Mutating an antibody Fv against an archaeal polyketide cyclase

The binder covers a face of an archaeal polyketide cyclase built mostly from beta strands and the loops beside them. Methionine, valine and aromatic side chains lie across the strands, with lysines and arginines among and around them. The binder is an antibody Fv, and residues are numbered sequentially along each chain, not by an antibody numbering scheme. Nothing here has been tested at the bench: the structures and all changes in binding are model predictions.

Target sequence: MRNLFDIVRFYYEFPLNEPPEDAFQKLIESIDDTKVWRGHLDIRRIDQNNRESILAFRNKKQMEWIGRRKEDLSMMIKYGTGPLKGYQVFQVYQDKILIRMDIKMRGLWYPFTRFAVSHILEGEINALYRLFPANSFQERIK

Starting Fv: VH: QVQLVQSGAELKKPGASVKLSCKASGYTFTDYWMSWVKQATGQGLEWIGEILPEFGFTYYNEKFKGRATLTADKSTSTAYMELRSLRSEDSAVYFCAREDKDYYFDIWGTGTTVTVSS VL: DIQMTQSPSSLSASVGDRVTITCKASDHLYSDLAWYQQKPGQAPRLLISGASTLQTGVPSRFSGSGTGKDYTLTISSLQPEDFATYYCQQIFTNPYTFGGGTKVEIK

Co-folded model of the target and the binder:
Amino acid sequence: MRNLFDIVRFYYEFPLNEPPEDAFQKLIESIDDTKVWRGHLDIRRIDQNNRESILAFRNKKQMEWIGRRKEDLSMMIKYGTGPLKGYQVFQVYQDKILIRMDIKMRGLWYPFTRFAVSHILEGEINALYRLFPANSFQERIK
Amino acid sequence: QVQLVQSGAELKKPGASVKLSCKASGYTFTDYWMSWVKQATGQGLEWIGEILPEFGFTYYNEKFKGRATLTADKSTSTAYMELRSLRSEDSAVYFCAREDKDYYFDIWGTGTTVTVSS
Amino acid sequence: DIQMTQSPSSLSASVGDRVTITCKASDHLYSDLAWYQQKPGQAPRLLISGASTLQTGVPSRFSGSGTGKDYTLTISSLQPEDFATYYCQQIFTNPYTFGGGTKVEIK
């Protein structure tokens, strides 16, 4: 199965027109807000880093570890127990937010990885437009 | 040609610190997680933690949290592990290992022996 | 933490023997399991990923099987270079725990 559906790494640059420190603060303050991040139906914070979420994908529980590096303006979601494995990073730069995703589906869901990751990325991009609505008119990123 | 070359043996006293290095070559260092693994003499393997060099994120086994620090230098493709407040039970061989795209440890370093004695 | 129970802890076998090593996890791994070989004074070598996928350069006499909590490494016809210690490891969730090891010795 692995050779039919190679691990998918998505890379997306979201244009940014506000100070990177302010953008990072909005990003980390919103991360548990399911009205912003609609790929999550519910979030239960366990501690500073650990949360249990209910994914929109088949209402499945997913353990998630949230790392934050304020010195580098980066945030990571690392996927633990649940249908997803891997990680994603939001890296804030002066003029953009980079989304890097290295995620796959576990077990019998592995062949659907490319479809699932594409759907997740679309949801993440839509969440960034909700956080930074002034950027919604930007046409392209490199 | 993918390889991980680790620093040489260390002899330390209790209470000291040690910083081990792991130099990667033959692949894009920043594309892969790097794990660290302890093997005490005559014992099995124990996972210490991991670092993602591109972004500097770390995750630690709770047993080592607060004493171990993982870092990476992207310009030299070198990962580091610092272990503080050394005790005799920290005497072991320490390996670095690259995690592949599915997080299996496919390339291991040569190992560094740390001996802690009074 | 997921406990990995490996058995036997050691075994003696002759060249040509079929060898079976088992690994039991305290929780379902969904085949997120690796097998390693380690010879004295050397680093571990990845043999099998995903419970059953042989790594490049690993002889076909090695095979892995299992699902859920129970996994098996089999050496179909033991060779002199196969005398080593074998470890399983779960890659399902942090911390990535190892089994206690199985030392395979010449009889």

In the starting complex, heavy-chain CDR-H2 lies across the strands, while CDR-H3 and the light chain meet the loops carrying target K85, K104 and R106. Each design makes one mutation in the incumbent, the best design so far, and is compared with it.

The first design is light-chain D32→E, in CDR-L1, where the aspartate forms salt bridges with target K85 and R106. Predicted affinity increases, and this design becomes the incumbent. The glutamate pairs with the same residues, so the gain does not come from a new partner. Its extra methylene may let the carboxylate meet these long, flexible side chains with less strain.

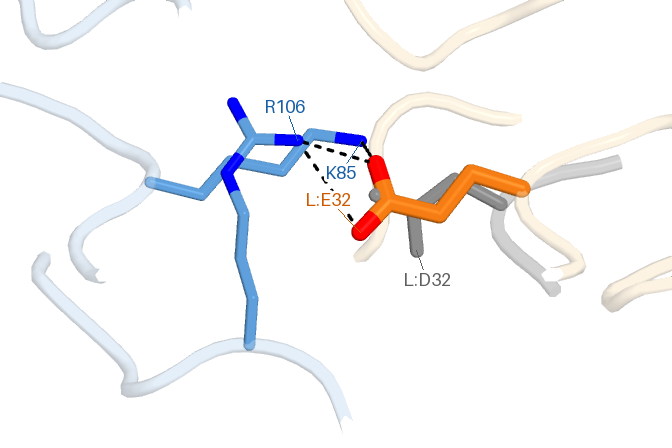
Light-chain D32→E beside target K85 and R106, with the old side chain in gray, the new one in orange and target residues in blue. Dashes in these pictures mark polar contacts in a single prediction; the discussion ignores those that don't recur across predictions.

Next comes heavy-chain F57→E in CDR-H2. The phenylalanine rests on target G67, R68, R69, S74, M75, M76 and V89. The predicted effect is strongly negative, and F57 stays. The model cannot place this variant with confidence, so there are no reliable new contacts to read. Although arginines are near, a carboxylate is probably a poor substitute for a ring lying against methionine and valine.

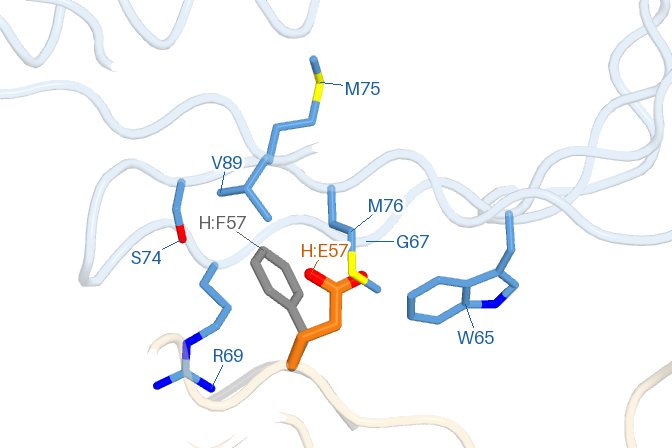
Heavy-chain F57→E, overlaid on the earlier design's pose, with target W65, G67, R69, S74, M75, M76 and V89.

Heavy-chain G56→E adds a side chain one position earlier, where the glycine makes a backbone hydrogen bond to target R69. Predicted affinity falls sharply, and the incumbent stands. The hydrogen bond survives, but the glutamate forms no salt bridge with R69, and heavy-chain F57 loses its packing against target R68. Glycine can adopt backbone angles that are costly for other residues, and this turn may depend on them.

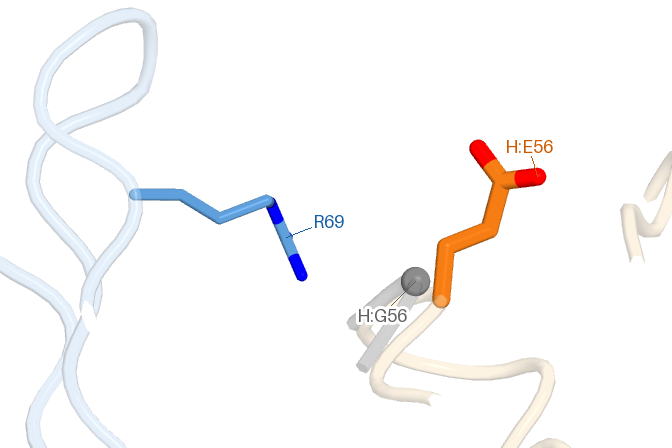
Heavy-chain G56→E next to target R69.

Heavy-chain F57→Y puts a hydroxyl on the ring that covers target G67 to R69, S74 to M76 and V89. This mutation is expected to reduce affinity greatly, and it is dropped. The tyrosine keeps much of the packing, trades target R68 and the packing on S74 for W65, and hydrogen bonds to S74 and to the backbone of S74, M75 and M76. These contacts look favorable and do not explain the loss. One possibility is that the longer side chain fits only by shifting the ring or burying its hydroxyl at a cost.

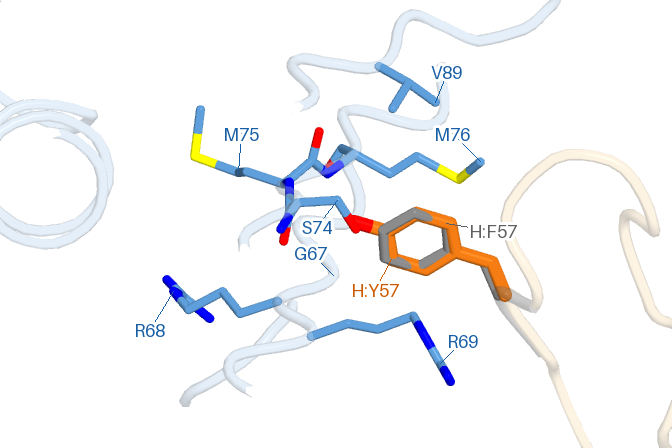
Heavy-chain F57→Y among target G67, R68, R69, S74, M75, M76 and V89.

With heavy-chain F57→K, a flexible, positively charged side chain replaces the ring on that same patch around target M76 and V89. Predicted affinity decreases steeply, leaving the incumbent in place. As with glutamate, the model finds no trustworthy binding arrangement. Both charges fare badly, which suggests that the site wants a flat, uncharged group, and lysine may also be repelled by target R68 and R69.

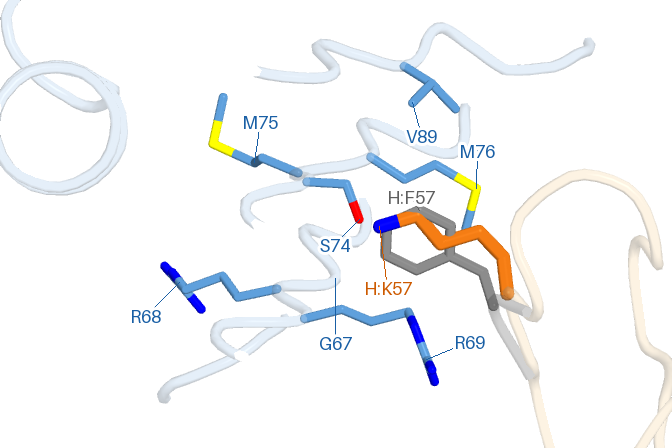
Heavy-chain F57→K, superimposed on the earlier design's pose, with target G67, R68, R69, S74, M75, M76 and V89.

The next design moves to CDR-L3 with light-chain F92→L. The phenylalanine packs against target T81 and R106, and its backbone hydrogen bonds to R106. Predicted affinity is essentially unchanged, so the mutation is not adopted. Leucine keeps both the packing and the hydrogen bond with R106, but it no longer reaches T81, and light-chain I91 loses its backbone hydrogen bond to target K85. The aromatic ring appears to be dispensable.

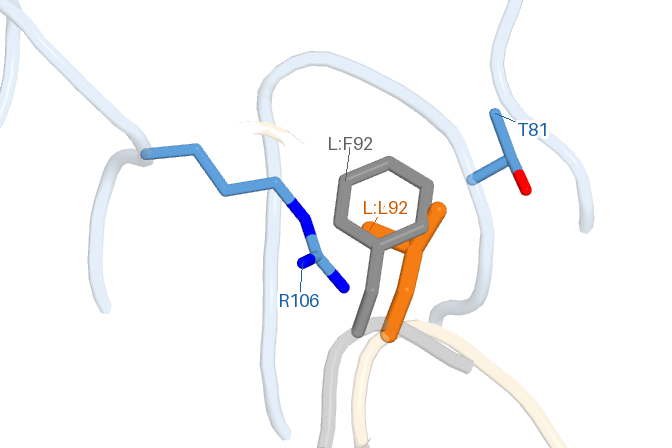
Light-chain F92→L with target T81 and R106.

Heavy-chain F55→S, in CDR-H2, removes a ring that sits against target V89 and R100, at a position whose backbone hydrogen bonds to target R69. The predicted effect is negative and large, and F55 is retained. Serine preserves the backbone bond but none of the packing, and the bond from light-chain I91 to target K85 also goes. A small polar side chain likely leaves the valine and the aliphatic stem of the arginine uncovered.

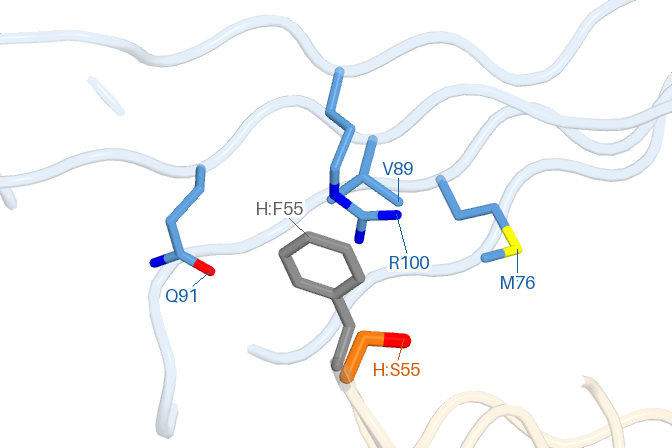
Heavy-chain F55→S with target M76, V89, Q91 and R100.

Heavy-chain G56→W places the largest side chain at the glycine whose backbone bonds to target R69. Predicted affinity falls far below that of the incumbent, which is kept. The tryptophan packs against R69, but heavy-chain G56's hydrogen bond to that arginine is gone, as is the one from F55, and F57 again loses target R68. An acidic and an aromatic replacement both disturb the neighboring ring, consistent with a loop shape that needs glycine.

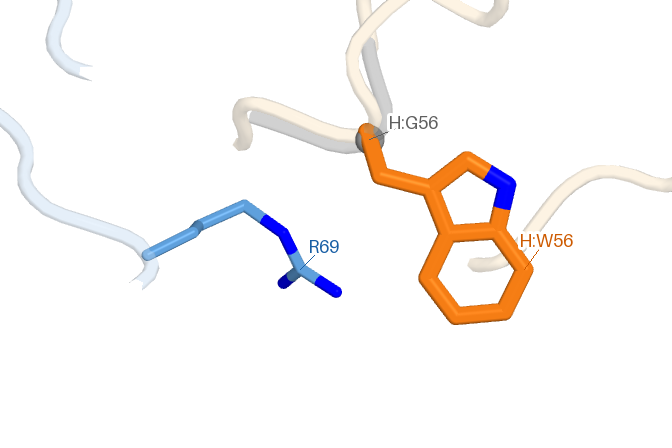
Heavy-chain G56→W next to target R69.

In CDR-H3, heavy-chain Y103→L replaces a tyrosine that lies against target K85 and G86. This is expected to reduce affinity, and the tyrosine stays. Leucine still touches K85 but not G86, and light-chain I91 loses its hydrogen bond to K85. That bond also disappears in light-chain F92→L with no evident penalty, so the likelier cause is the loss of a flat ring over the exposed backbone of the target's glycine.

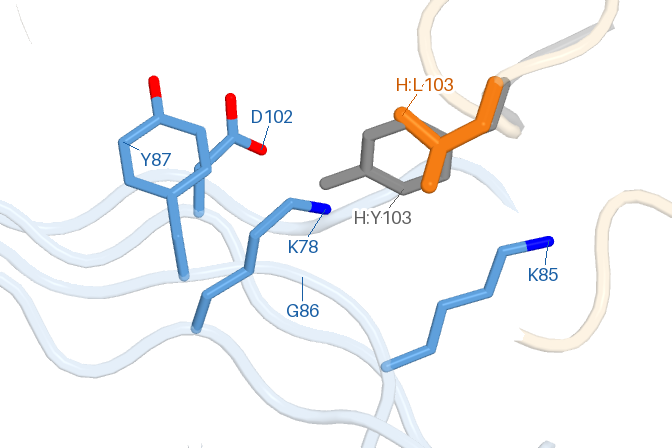
Heavy-chain Y103→L with target K78, K85, G86, Y87 and D102.

Its neighbor is mutated in heavy-chain D102→G, which takes away an aspartate salt-bridged to target K104. The predicted effect is neutral, and the incumbent does not change. The glycine only grazes target F5 and K85. The salt bridge seems to contribute little overall, perhaps because water competes well for both charges.

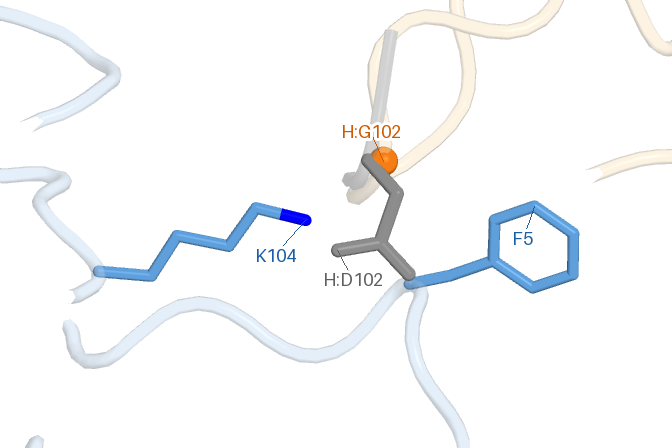
Heavy-chain D102→G with target F5 and K104.

Heavy-chain F57→H swaps the phenyl ring over target G67 to R69, S74 to M76 and V89 for a smaller, polar ring. Predicted affinity rises, and H57 joins light-chain E32 in the incumbent. The histidine packs against target R69, S74, M75, M76 and V89 and hydrogen bonds to S74, while heavy-chain F55 gains packing against target Q91 and L98. Tyrosine also bonds to S74, so that bond alone cannot account for the gain. More plausibly, a compact ring that can remain uncharged makes it without crowding the site and lets F55 settle further onto the strands.

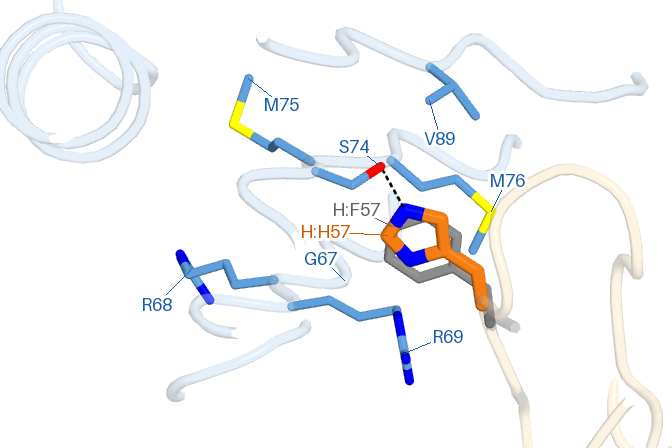
Heavy-chain F57→H among target G67, R68, R69, S74, M75, M76 and V89.

Heavy-chain F55→L keeps a hydrophobic side chain where the ring now covers target V89, Q91, L98 and R100. Predicted affinity decreases by a wide margin, and the mutation is discarded. Leucine holds on to V89 and the backbone bond to R69, but not the rest. Hydrogen bonds also vanish elsewhere, from heavy-chain K101 to target K104, light-chain I91 to target K85 and light-chain N94 to target K78. Taken with the serine result, this suggests that the breadth of the ring matters and may help seat the whole Fv.

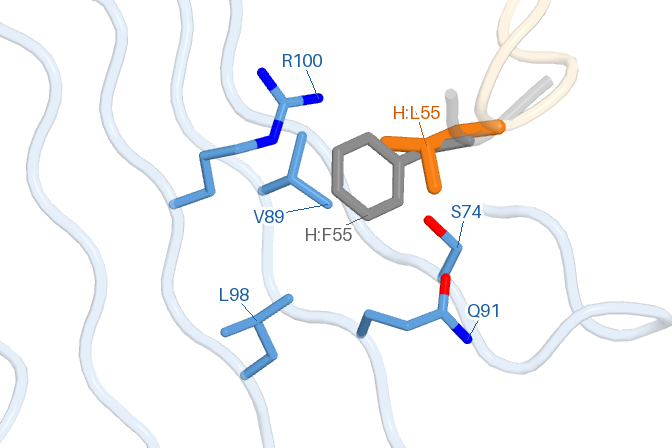
Heavy-chain F55→L with target S74, V89, Q91, L98 and R100.

Heavy-chain T30→V exchanges a hydroxyl for a methyl in CDR-H1, at a threonine that only brushes target R100. Predicted affinity holds about level, and T30 remains. The valine makes no persistent contact with the target, and the backbone bond from heavy-chain K101 to target K104 is lost without apparent cost. This position probably lies too far out to matter much.

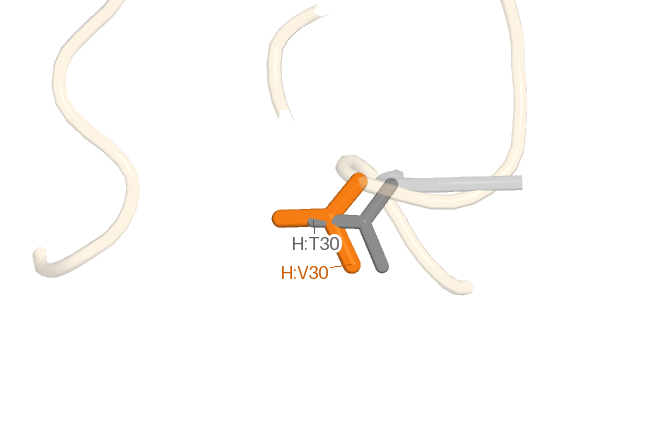
Heavy-chain T30→V, with no target residue near enough to be drawn.

Light-chain F92→A trims to a methyl the ring that touches target T81 and R106. The mutation is expected to enhance affinity, and it enters the incumbent. Alanine keeps the backbone hydrogen bond to R106, and light-chain Y30 now packs against that arginine. Removing bulk may give Y30 and R106 room to meet, which the larger leucine does not appear to do.

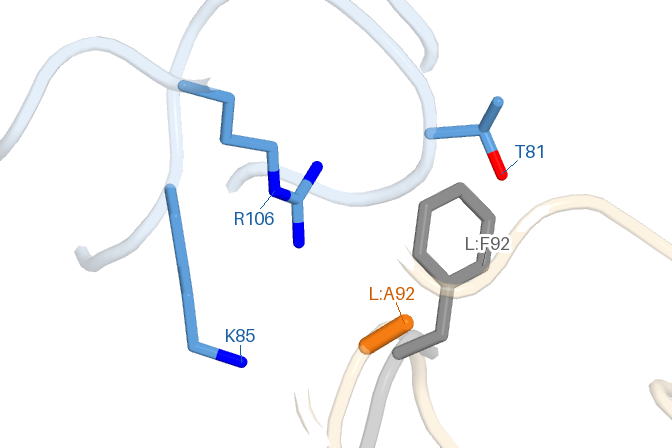
Light-chain F92→A with target T81, K85 and R106.

The best design overall is therefore light-chain D32→E/F92→A combined with heavy-chain F57→H. Its predicted affinity is far above that of the starting Fv, and its interface is modelled with confidence.

Final Fv: VH: QVQLVQSGAELKKPGASVKLSCKASGYTFTDYWMSWVKQATGQGLEWIGEILPEFGHTYYNEKFKGRATLTADKSTSTAYMELRSLRSEDSAVYFCAREDKDYYFDIWGTGTTVTVSS VL: DIQMTQSPSSLSASVGDRVTITCKASDHLYSELAWYQQKPGQAPRLLISGASTLQTGVPSRFSGSGTGKDYTLTISSLQPEDFATYYCQQIATNPYTFGGGTKVEIK

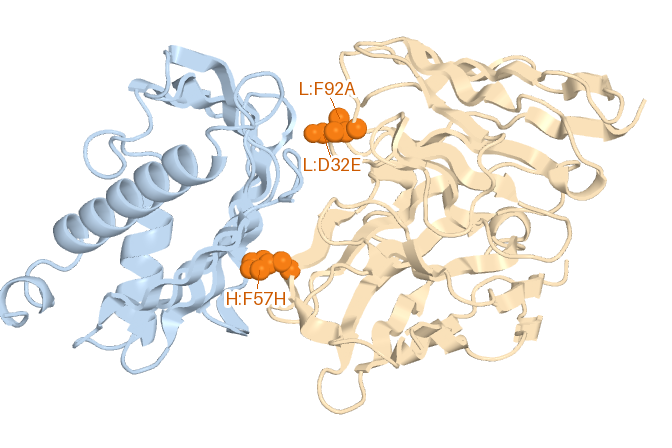
The whole final complex, with the target in pale blue, the binder in pale orange and the side chains that differ from the start as orange spheres.

On the target's strands, the predictions favor a closely fitted CDR-H2. Heavy-chain position 55 needs a broad aromatic ring over target V89, Q91, L98 and R100, and position 56 should stay glycine, with both backbones bonded to target R69. Position 57 does best with histidine, a compact ring that packs against target M75 and M76 and bonds to S74. Heavy-chain W33, L52 and Y59 add packing on target M76, K78, Y87 and W65, while heavy-chain D31, E50 and E54 pair with target R9, K78 and R100, although none of these binder residues is mutated here.

At the target's loops, the predictions favor an aromatic ring at heavy-chain 103 against target K85 and G86, glutamate at light-chain 32 between K85 and R106, and a small residue at light-chain 92 that keeps its backbone bond to R106. Heavy-chain 30 and 102 tolerate the substitutions tried. The changes to avoid are a charge or a tyrosine at heavy-chain 57, a side chain at 56, and loss of the ring at 55 or 103. Even on this basic surface, adding an acid is predicted to hurt where it displaces a fitted ring or the CDR-H2 glycine.